Client: The target is the bacterial addiction module toxin RelE: MYKIELSNLAGKELEKIYRSDPKLYSRFITVIESLKIAPLQGKCLKGKLKGDYSFLVGDYRIIYTIHKYRLLVYIIDLGHRGEIYRQRS

The starting nanobody, numbered sequentially along its chain, is: QVQLQESGGGLVQPGGSLRLSCAASGFTFSSYNMYWVRQAPEKGLEWVSTIFPIGGRAYYKDSVKGRFTVSRDNAKNTLYLQMNSLKPEDAAQYYCARLKGPFSNELYRGQGTQVTVSS

In silico complex, binder last:
């Protein structure tokens, strides 16, 4: 079973979601929890994010990487999949 | 107090079917991911399936895809696993499970139910 760590960016985005949309927050938490058990169920990304994974949460996504030897899932970013500008700021 | 009770295991021939059930109590069943995990004597605990609380999104270990179907009845606080085309490698003690928390590595699980596949 994997440990979960969040980047500072992902942590701040999750806190904003908790304050503004607790139901969406709960959906993110259920997805993040599932990655502890089955992290390979996400979509393997291509291009500049090659080696990273994506998991959809409605109109949002979670971007993460897997450190297999450390048994760690590192949440890089999360946010609206059509709003790349919000993800990068 | 979280309680999980598995049932429906038994002895089947290769190619046979079984339906496992899990009765849940002591928590708001409809708000939690539920998992099926299994343990054979020669292996550690192995993930089989995940079902999310809303929308019925389900995920499976590759070796059981197309053969196993997880479902839940939130009104009855019950989790199901339909197992078709059973193979000898599916023989194990099956547990339904919930994580103790989203960042915990510990599971609530029941006593399990034994699935045996004999030629």
């Amino acid at each position: 079973m994997y440990k979960i760590e969040l980047s500072n960016l992902a942590g701040k985005e999750l806190e904003k979601i908790y304050r503004s949309d607790p139901k969406l927050y709960s959906r993110f938490i259920t997805v993040i929890e599932s990655l502890k058990i089955a992290p390979l169920q996400g979509k393997c990304l291509k291009g500049k994010l090659k080696g990273d994974y994506s998991f959809l949460v409605g109109d949002y996504r979670i971007i993460y990487t897997i450190h297999k030897y450390r048994l760690l899932v590192y949440i890089i970013d999360l946010g609206h999949r059509g709003e790349i500008y919000r993800q990068r700021s | 107090q979280v309680q999980l009770q598995e049932s429906g295991g038994g002895l089947v021939q290769p190619g046979g079917s079984l339906r496992l059930s899990c009765a849940a109590s002591g928590f708001t069943f409809s708000s939690y991911n539920m998992y099926w995990v299994r343990q054979a004597p020669e292996k550690g605990l192995e993930w089989v399936s995940t079902i999310f609380p809303i929308g019925g999104r389900a995920y499976y270990k590759d070796s059981v895809k197309g053969r196993f179907t997880v479902s839940r009845d939130n009104a009855k606080n019950t989790l199901y696993l339909q197992m078709n085309s059973l193979k000898p490698e599916d023989a194990a003690q099956y547990y339904c499970a919930r994580l103790k928390g989203p960042f915990s590595n510990e599971l609530y699980r029941g006593q399990g139910t034994q699935v045996t596949v004999s030629s």

Consultant: Every structure and binding outcome here is a prediction from a modelled interface, not a measurement.

Client: The first step is Leu99→Phe in the binder's CDR3, where leucine touches the target's Met1, Glu33 and Ile37. What happens?

Consultant: The modelled interface improves, and this design becomes the parent. Phe99 keeps those contacts and reaches the target's Lys36. That lysine now hydrogen-bonds to the binder's backbone at Gly101 and Pro102, while the binder's Asn105 switches from it to the backbone of target Tyr2. The larger ring probably helps seat the loop.

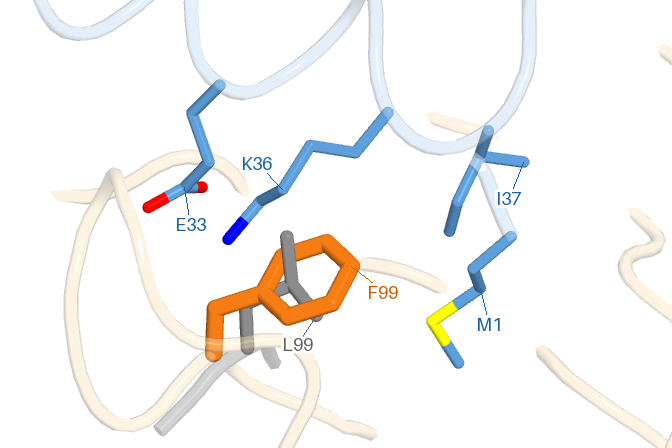
Leu99→Phe, with the old side chain gray, the new one orange, and target Met1, Glu33, Lys36 and Ile37 blue. Here and below, any dashes link polar atoms that lie close in one sampled model; the description keeps to bonds found in a majority of the models.

Client: What about Pro53→Ile in CDR2? The proline rests against the target's Thr30.

Consultant: It is predicted to bind worse, so proline stays. Ile53 still meets Thr30 and the binder's Asn105 regains its bond to Lys36, but binder Asn33, Trp47 and Phe52 lose packing against target Thr30, Ala38 and Val31, respectively. The branched side chain may nudge its neighbours out of place.

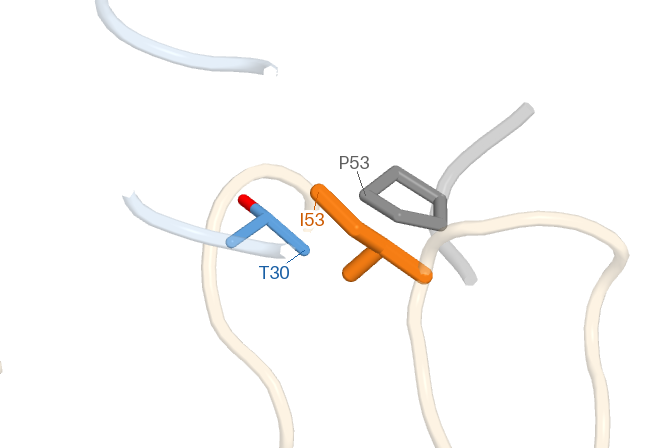
Pro53→Ile beside target Thr30.

Client: And Phe99→Arg, replacing the ring that lies against the target's Met1, Glu33, Lys36 and Ile37?

Consultant: The modelled interface deteriorates sharply, and Phe99 is kept. No reliable binding arrangement emerges, so there are no contacts to interpret. Arginine could in principle pair with Glu33, but its charge probably suits neither Lys36 nor the nonpolar neighbours.

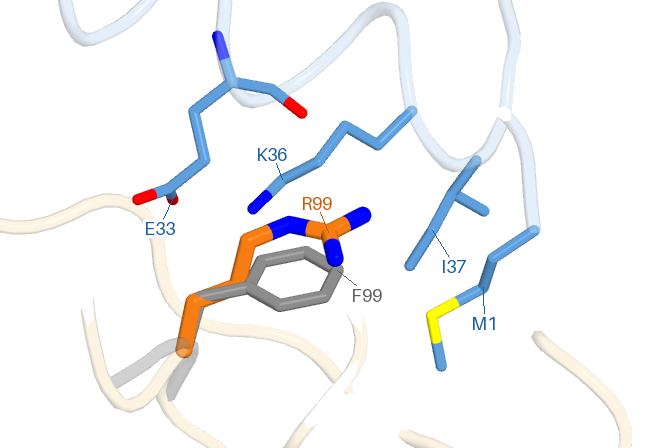
Phe99→Arg laid onto the parent's pose, with target Met1, Glu33, Lys36 and Ile37.

Client: How does Phe99→Pro fare at that same patch?

Consultant: It is predicted to bind far worse than the parent and is dropped. Its placement on the target is also uncertain. Proline lacks the ring's reach and restricts the backbone, which may distort CDR3.

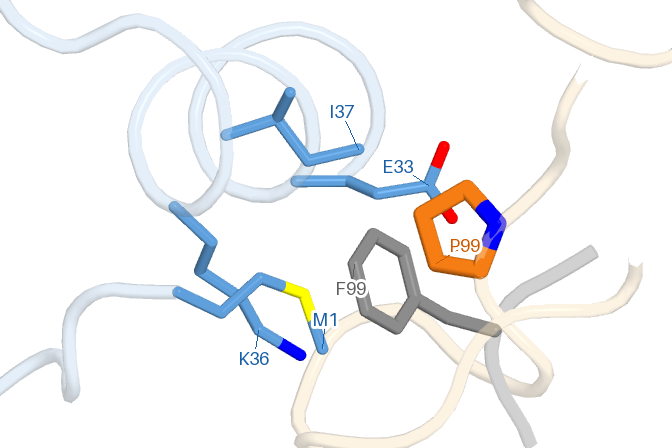
Phe99→Pro with target Met1, Glu33, Lys36 and Ile37.

Client: In CDR1, Asn33 touches the target's Thr30 and hydrogen-bonds to its backbone and to Glu33. What does Asn33→Asp do?

Consultant: Predicted binding is much worse, so Asn33 remains. The model cannot place this variant with confidence. Aspartate has a similar shape but lacks the amide's hydrogen-bond donor, and its negative charge probably repels the target's Glu33.

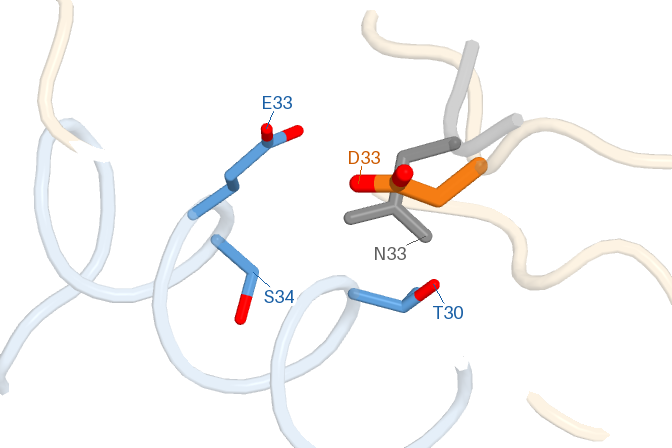
Asn33→Asp with target Thr30, Glu33 and Ser34.

Client: Next is Ser31→Gly, also in CDR1. The serine only grazes the target's Thr30.

Consultant: The modelled interface is essentially unchanged, and the parent stands. Glycine makes no consistent contact with the target, which suggests the serine side chain contributes little.

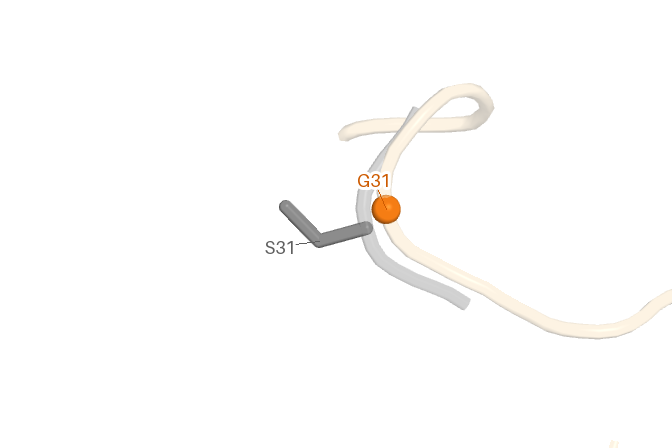
Ser31→Gly, with no target residue close enough to be drawn.

Client: Ile54 in CDR2 has no lasting contact with the target. What comes of Ile54→Trp?

Consultant: The design is predicted to bind better and becomes the parent. Trp54 lies against the target's Arg27 and Val31 and hydrogen-bonds to Thr30. The indole's reach and its NH donor probably add enough grip on this helix to outweigh two lost contacts, binder Phe52 with target Phe55 and binder Leu107 with target Met1.

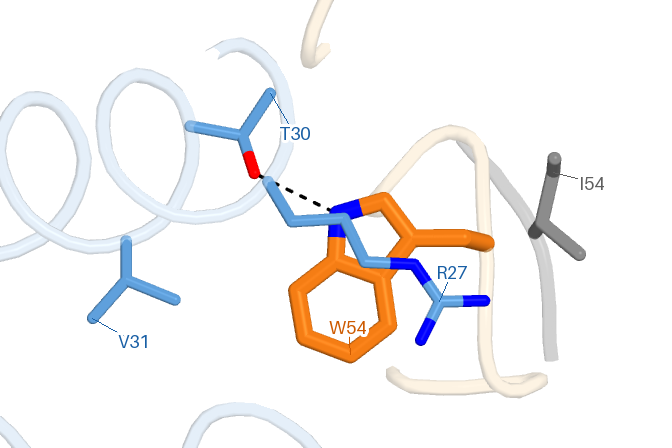
Ile54→Trp with target Arg27, Thr30 and Val31.

Client: With Trp54 in place, what about Pro53→His, where proline still touches the target's Thr30?

Consultant: Predicted binding is about the same, so the edit is not carried forward. His53 keeps that contact. Binder Tyr35, Phe103 and Leu107 gain contacts with target Ser34, Ile29 and Met1, respectively, while binder Asn33 loses its packing against Thr30 and its bond to Glu33. The gains and losses may cancel.

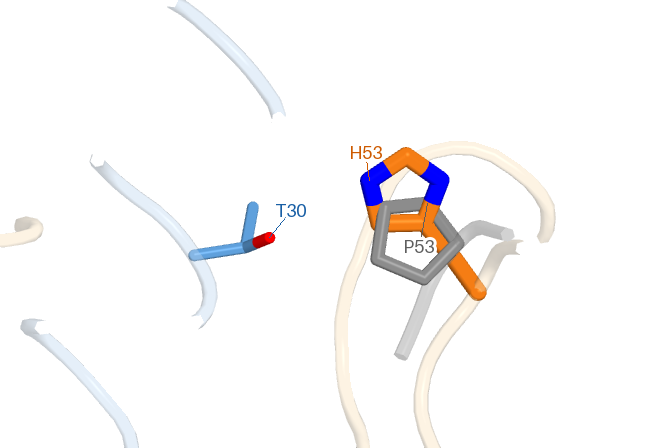
Pro53→His beside target Thr30.

Client: And Asn33→Gln? The asparagine bonds to the target's Glu33 and the backbone of Thr30.

Consultant: The modelled interface deteriorates greatly, and the parent is retained. Gln33 touches the target's Ser34 but makes neither bond. The binder's Trp54 also loses its bond to Thr30, although Tyr59 gains one to target Gln41. The extra carbon seems to carry the amide past its partners.

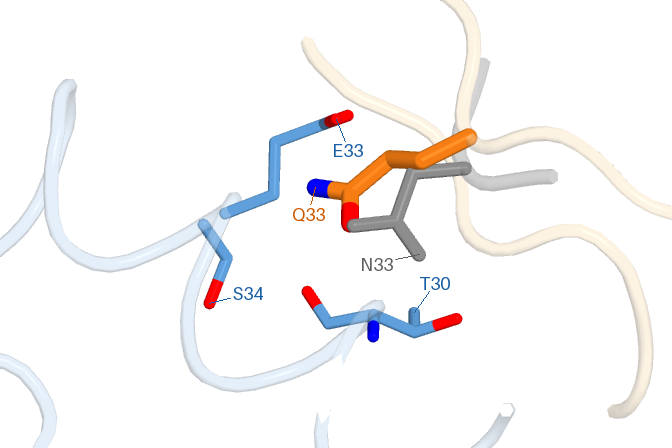
Asn33→Gln with target Thr30, Glu33 and Ser34.

Client: In CDR3, Phe103 sits against Ile4 and Leu6 on a target strand. How does Phe103→Tyr do?

Consultant: The modelled interface improves, so Tyr103 joins Phe99 and Trp54 in the parent. Tyrosine touches the same residues, with no hydrogen bond to the target from its hydroxyl, so its own contacts do not explain the gain. Binder Tyr35, Phe52 and Leu107 regain contact with target Ser34, Phe55 and Met1, respectively, perhaps reflecting a closer overall fit.

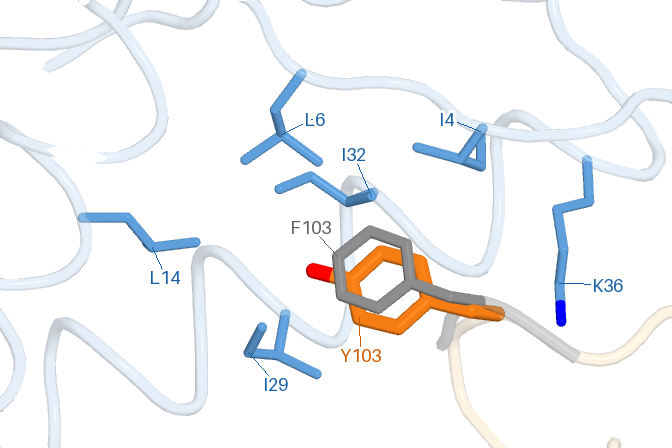
Phe103→Tyr with target Ile4, Leu6, Leu14, Ile29, Ile32 and Lys36.

Client: What does Asn33→Ser do, at the position bonded to the target's Thr30 and Glu33?

Consultant: It is predicted to bind worse and is set aside. Ser33 only brushes those residues. The binder also loses the bonds from Trp54 to Thr30 and from Gly101 to Lys36, plus Pro102's contact with Ile29, though its Thr50 gains a bond to target Gln41. Serine is probably too short to bridge asparagine's partners.

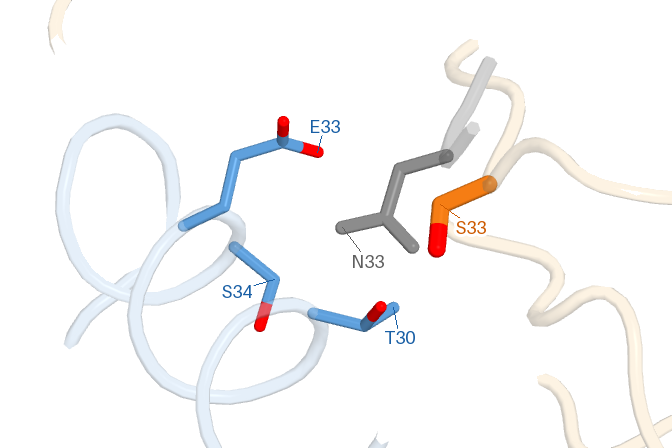
Asn33→Ser with target Thr30, Glu33 and Ser34.

Client: Phe52 in CDR2 contacts the target's Thr30, Val31, Ser34 and Phe55. What follows from Phe52→Asn?

Consultant: Predicted binding becomes far worse, so Phe52 stays. Asn52 holds no stable contact, and binder Asn33, Tyr35 and Trp47 lose packing against target Thr30, Ser34 and Ala38. A small polar amide probably cannot cover this largely nonpolar surface between helix and strand.

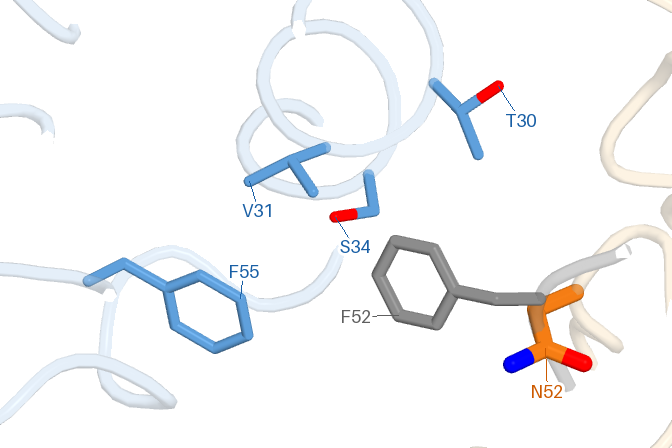
Phe52→Asn with target Thr30, Val31, Ser34 and Phe55.

Client: And Pro102→Leu in CDR3? The proline touches the target's Ile29, and its backbone bonds to Lys36.

Consultant: The modelled interface holds level, and the parent is unchanged. Leu102 keeps the backbone bond and lies against target Ile32 and Glu33 instead. That packing may offset the contacts that binder Tyr35, Trp47 and Phe52 lose with target Ser34, Ala38 and Phe55.

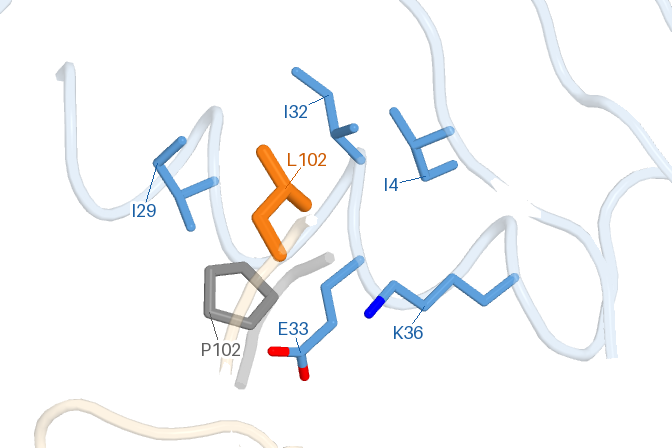
Pro102→Leu with target Ile4, Ile29, Ile32, Glu33 and Lys36.

Client: How about Phe52→Met, replacing the ring that meets the target's Thr30, Val31, Ser34 and Phe55?

Consultant: That variant is predicted to bind worse and is not kept. Met52 holds on to only Thr30 and Val31, and binder Tyr35, Trp47 and Tyr59 lose touch with target Ser34, Ala38 and Phe55. The setback is smaller than with asparagine, suggesting that nonpolar character helps but a broad ring fits better.

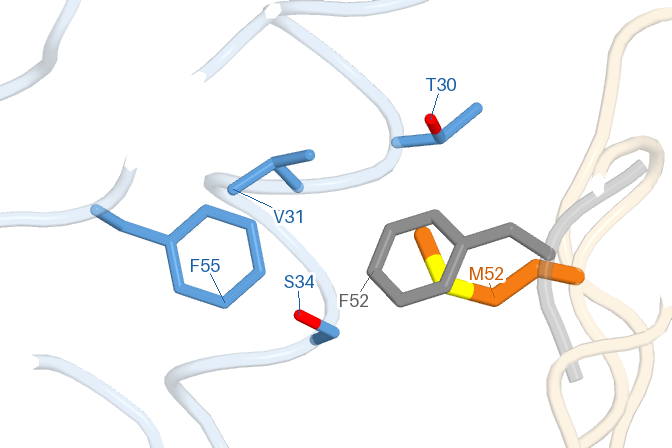
Phe52→Met with target Thr30, Val31, Ser34 and Phe55.

Client: Tyr59 in CDR2 leans on the target's Gln41 and Phe55. What happens with Tyr59→Arg?

Consultant: There is no real change in predicted binding, and tyrosine stays. Arg59 touches the same residues. Its long chain and flat tip can probably stand in for the ring here.

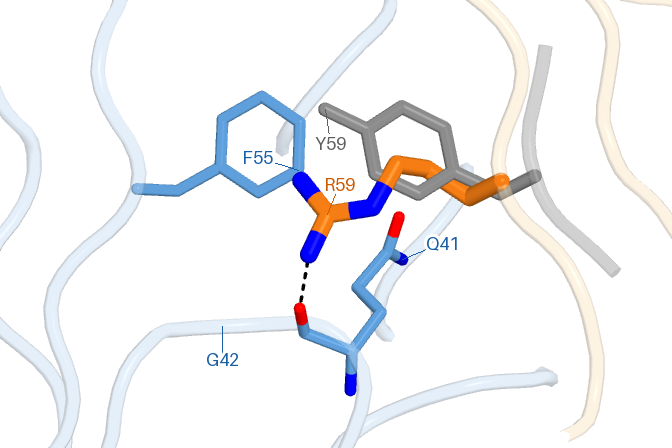
Tyr59→Arg with target Gln41, Gly42 and Phe55.

Client: The next step is Trp54→Ile. The tryptophan touches the target's Arg27 and Val31 and bonds to Thr30.

Consultant: The modelled interface deteriorates, so Trp54 is retained. Restoring isoleucine removes those contacts with no change elsewhere, supporting the inference that the indole itself supplies the benefit.

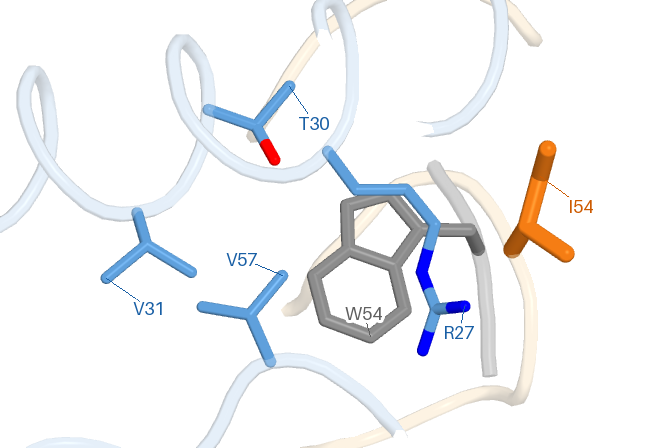
Trp54→Ile with target Arg27, Thr30, Val31 and Val57.

Client: And Tyr103→Thr, where tyrosine lies against the target's Ile4 and Leu6?

Consultant: It is predicted to bind worse, and the parent keeps Tyr103. Thr103 reaches only Ile4. Binder Tyr35, Trp47 and Phe52 lose contact with target Ser34, Ala38 and Phe55, although Tyr59 gains a bond to target Gln41. Threonine is probably too small for a patch that either aromatic ring can span.

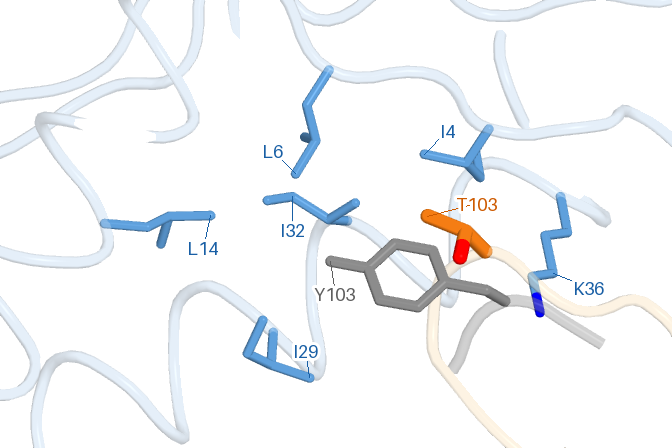
Tyr103→Thr with target Ile4, Leu6, Leu14, Ile29, Ile32 and Lys36.

Client: Which design comes out best overall?

Consultant: The one carrying Leu99→Phe, Ile54→Trp and Phe103→Tyr. It is predicted to bind far better than the start, with a confidently modelled interface. Its sequence is: QVQLQESGGGLVQPGGSLRLSCAASGFTFSSYNMYWVRQAPEKGLEWVSTIFPWGGRAYYKDSVKGRFTVSRDNAKNTLYLQMNSLKPEDAAQYYCARFKGPYSNELYRGQGTQVTVSS

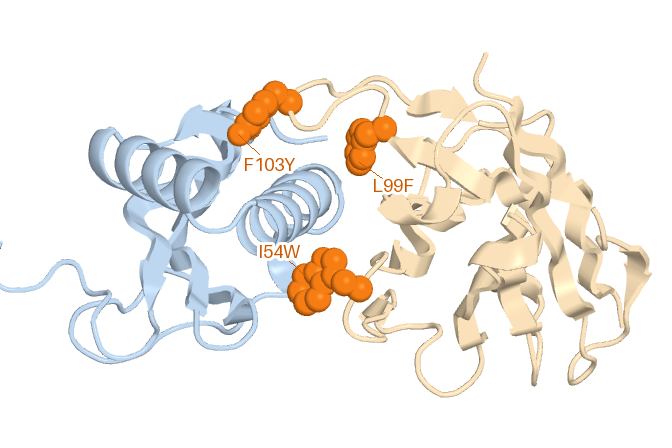
The whole final complex, with the target pale blue, the binder pale orange, and the side chains that differ from the start as orange spheres.

Client: So what does this target want from a binder?

Consultant: The predictions favor aromatic side chains along the target helix from Arg27 to Ile37 and on the neighbouring strands. The binder's Phe99 covers target Met1, Glu33, Lys36 and Ile37, and its Phe52 spans from the helix to target Phe55. Its Trp54 adds packing and a bond to target Thr30, while its Tyr103 covers target Ile4 and Leu6.

They also favor precisely placed polar groups: asparagine at binder position 33, bonding to the target's Thr30 backbone and Glu33, and a CDR3 backbone that bonds to target Lys36. Other binder positions are more forgiving, accepting glycine at 31, histidine at 53, arginine at 59 or leucine at 102 without predicted gain.

On these predictions, avoid an acidic, longer or shorter side chain at binder position 33, arginine or proline at 99, isoleucine at 53, and giving up the rings at 52, 54 or 103.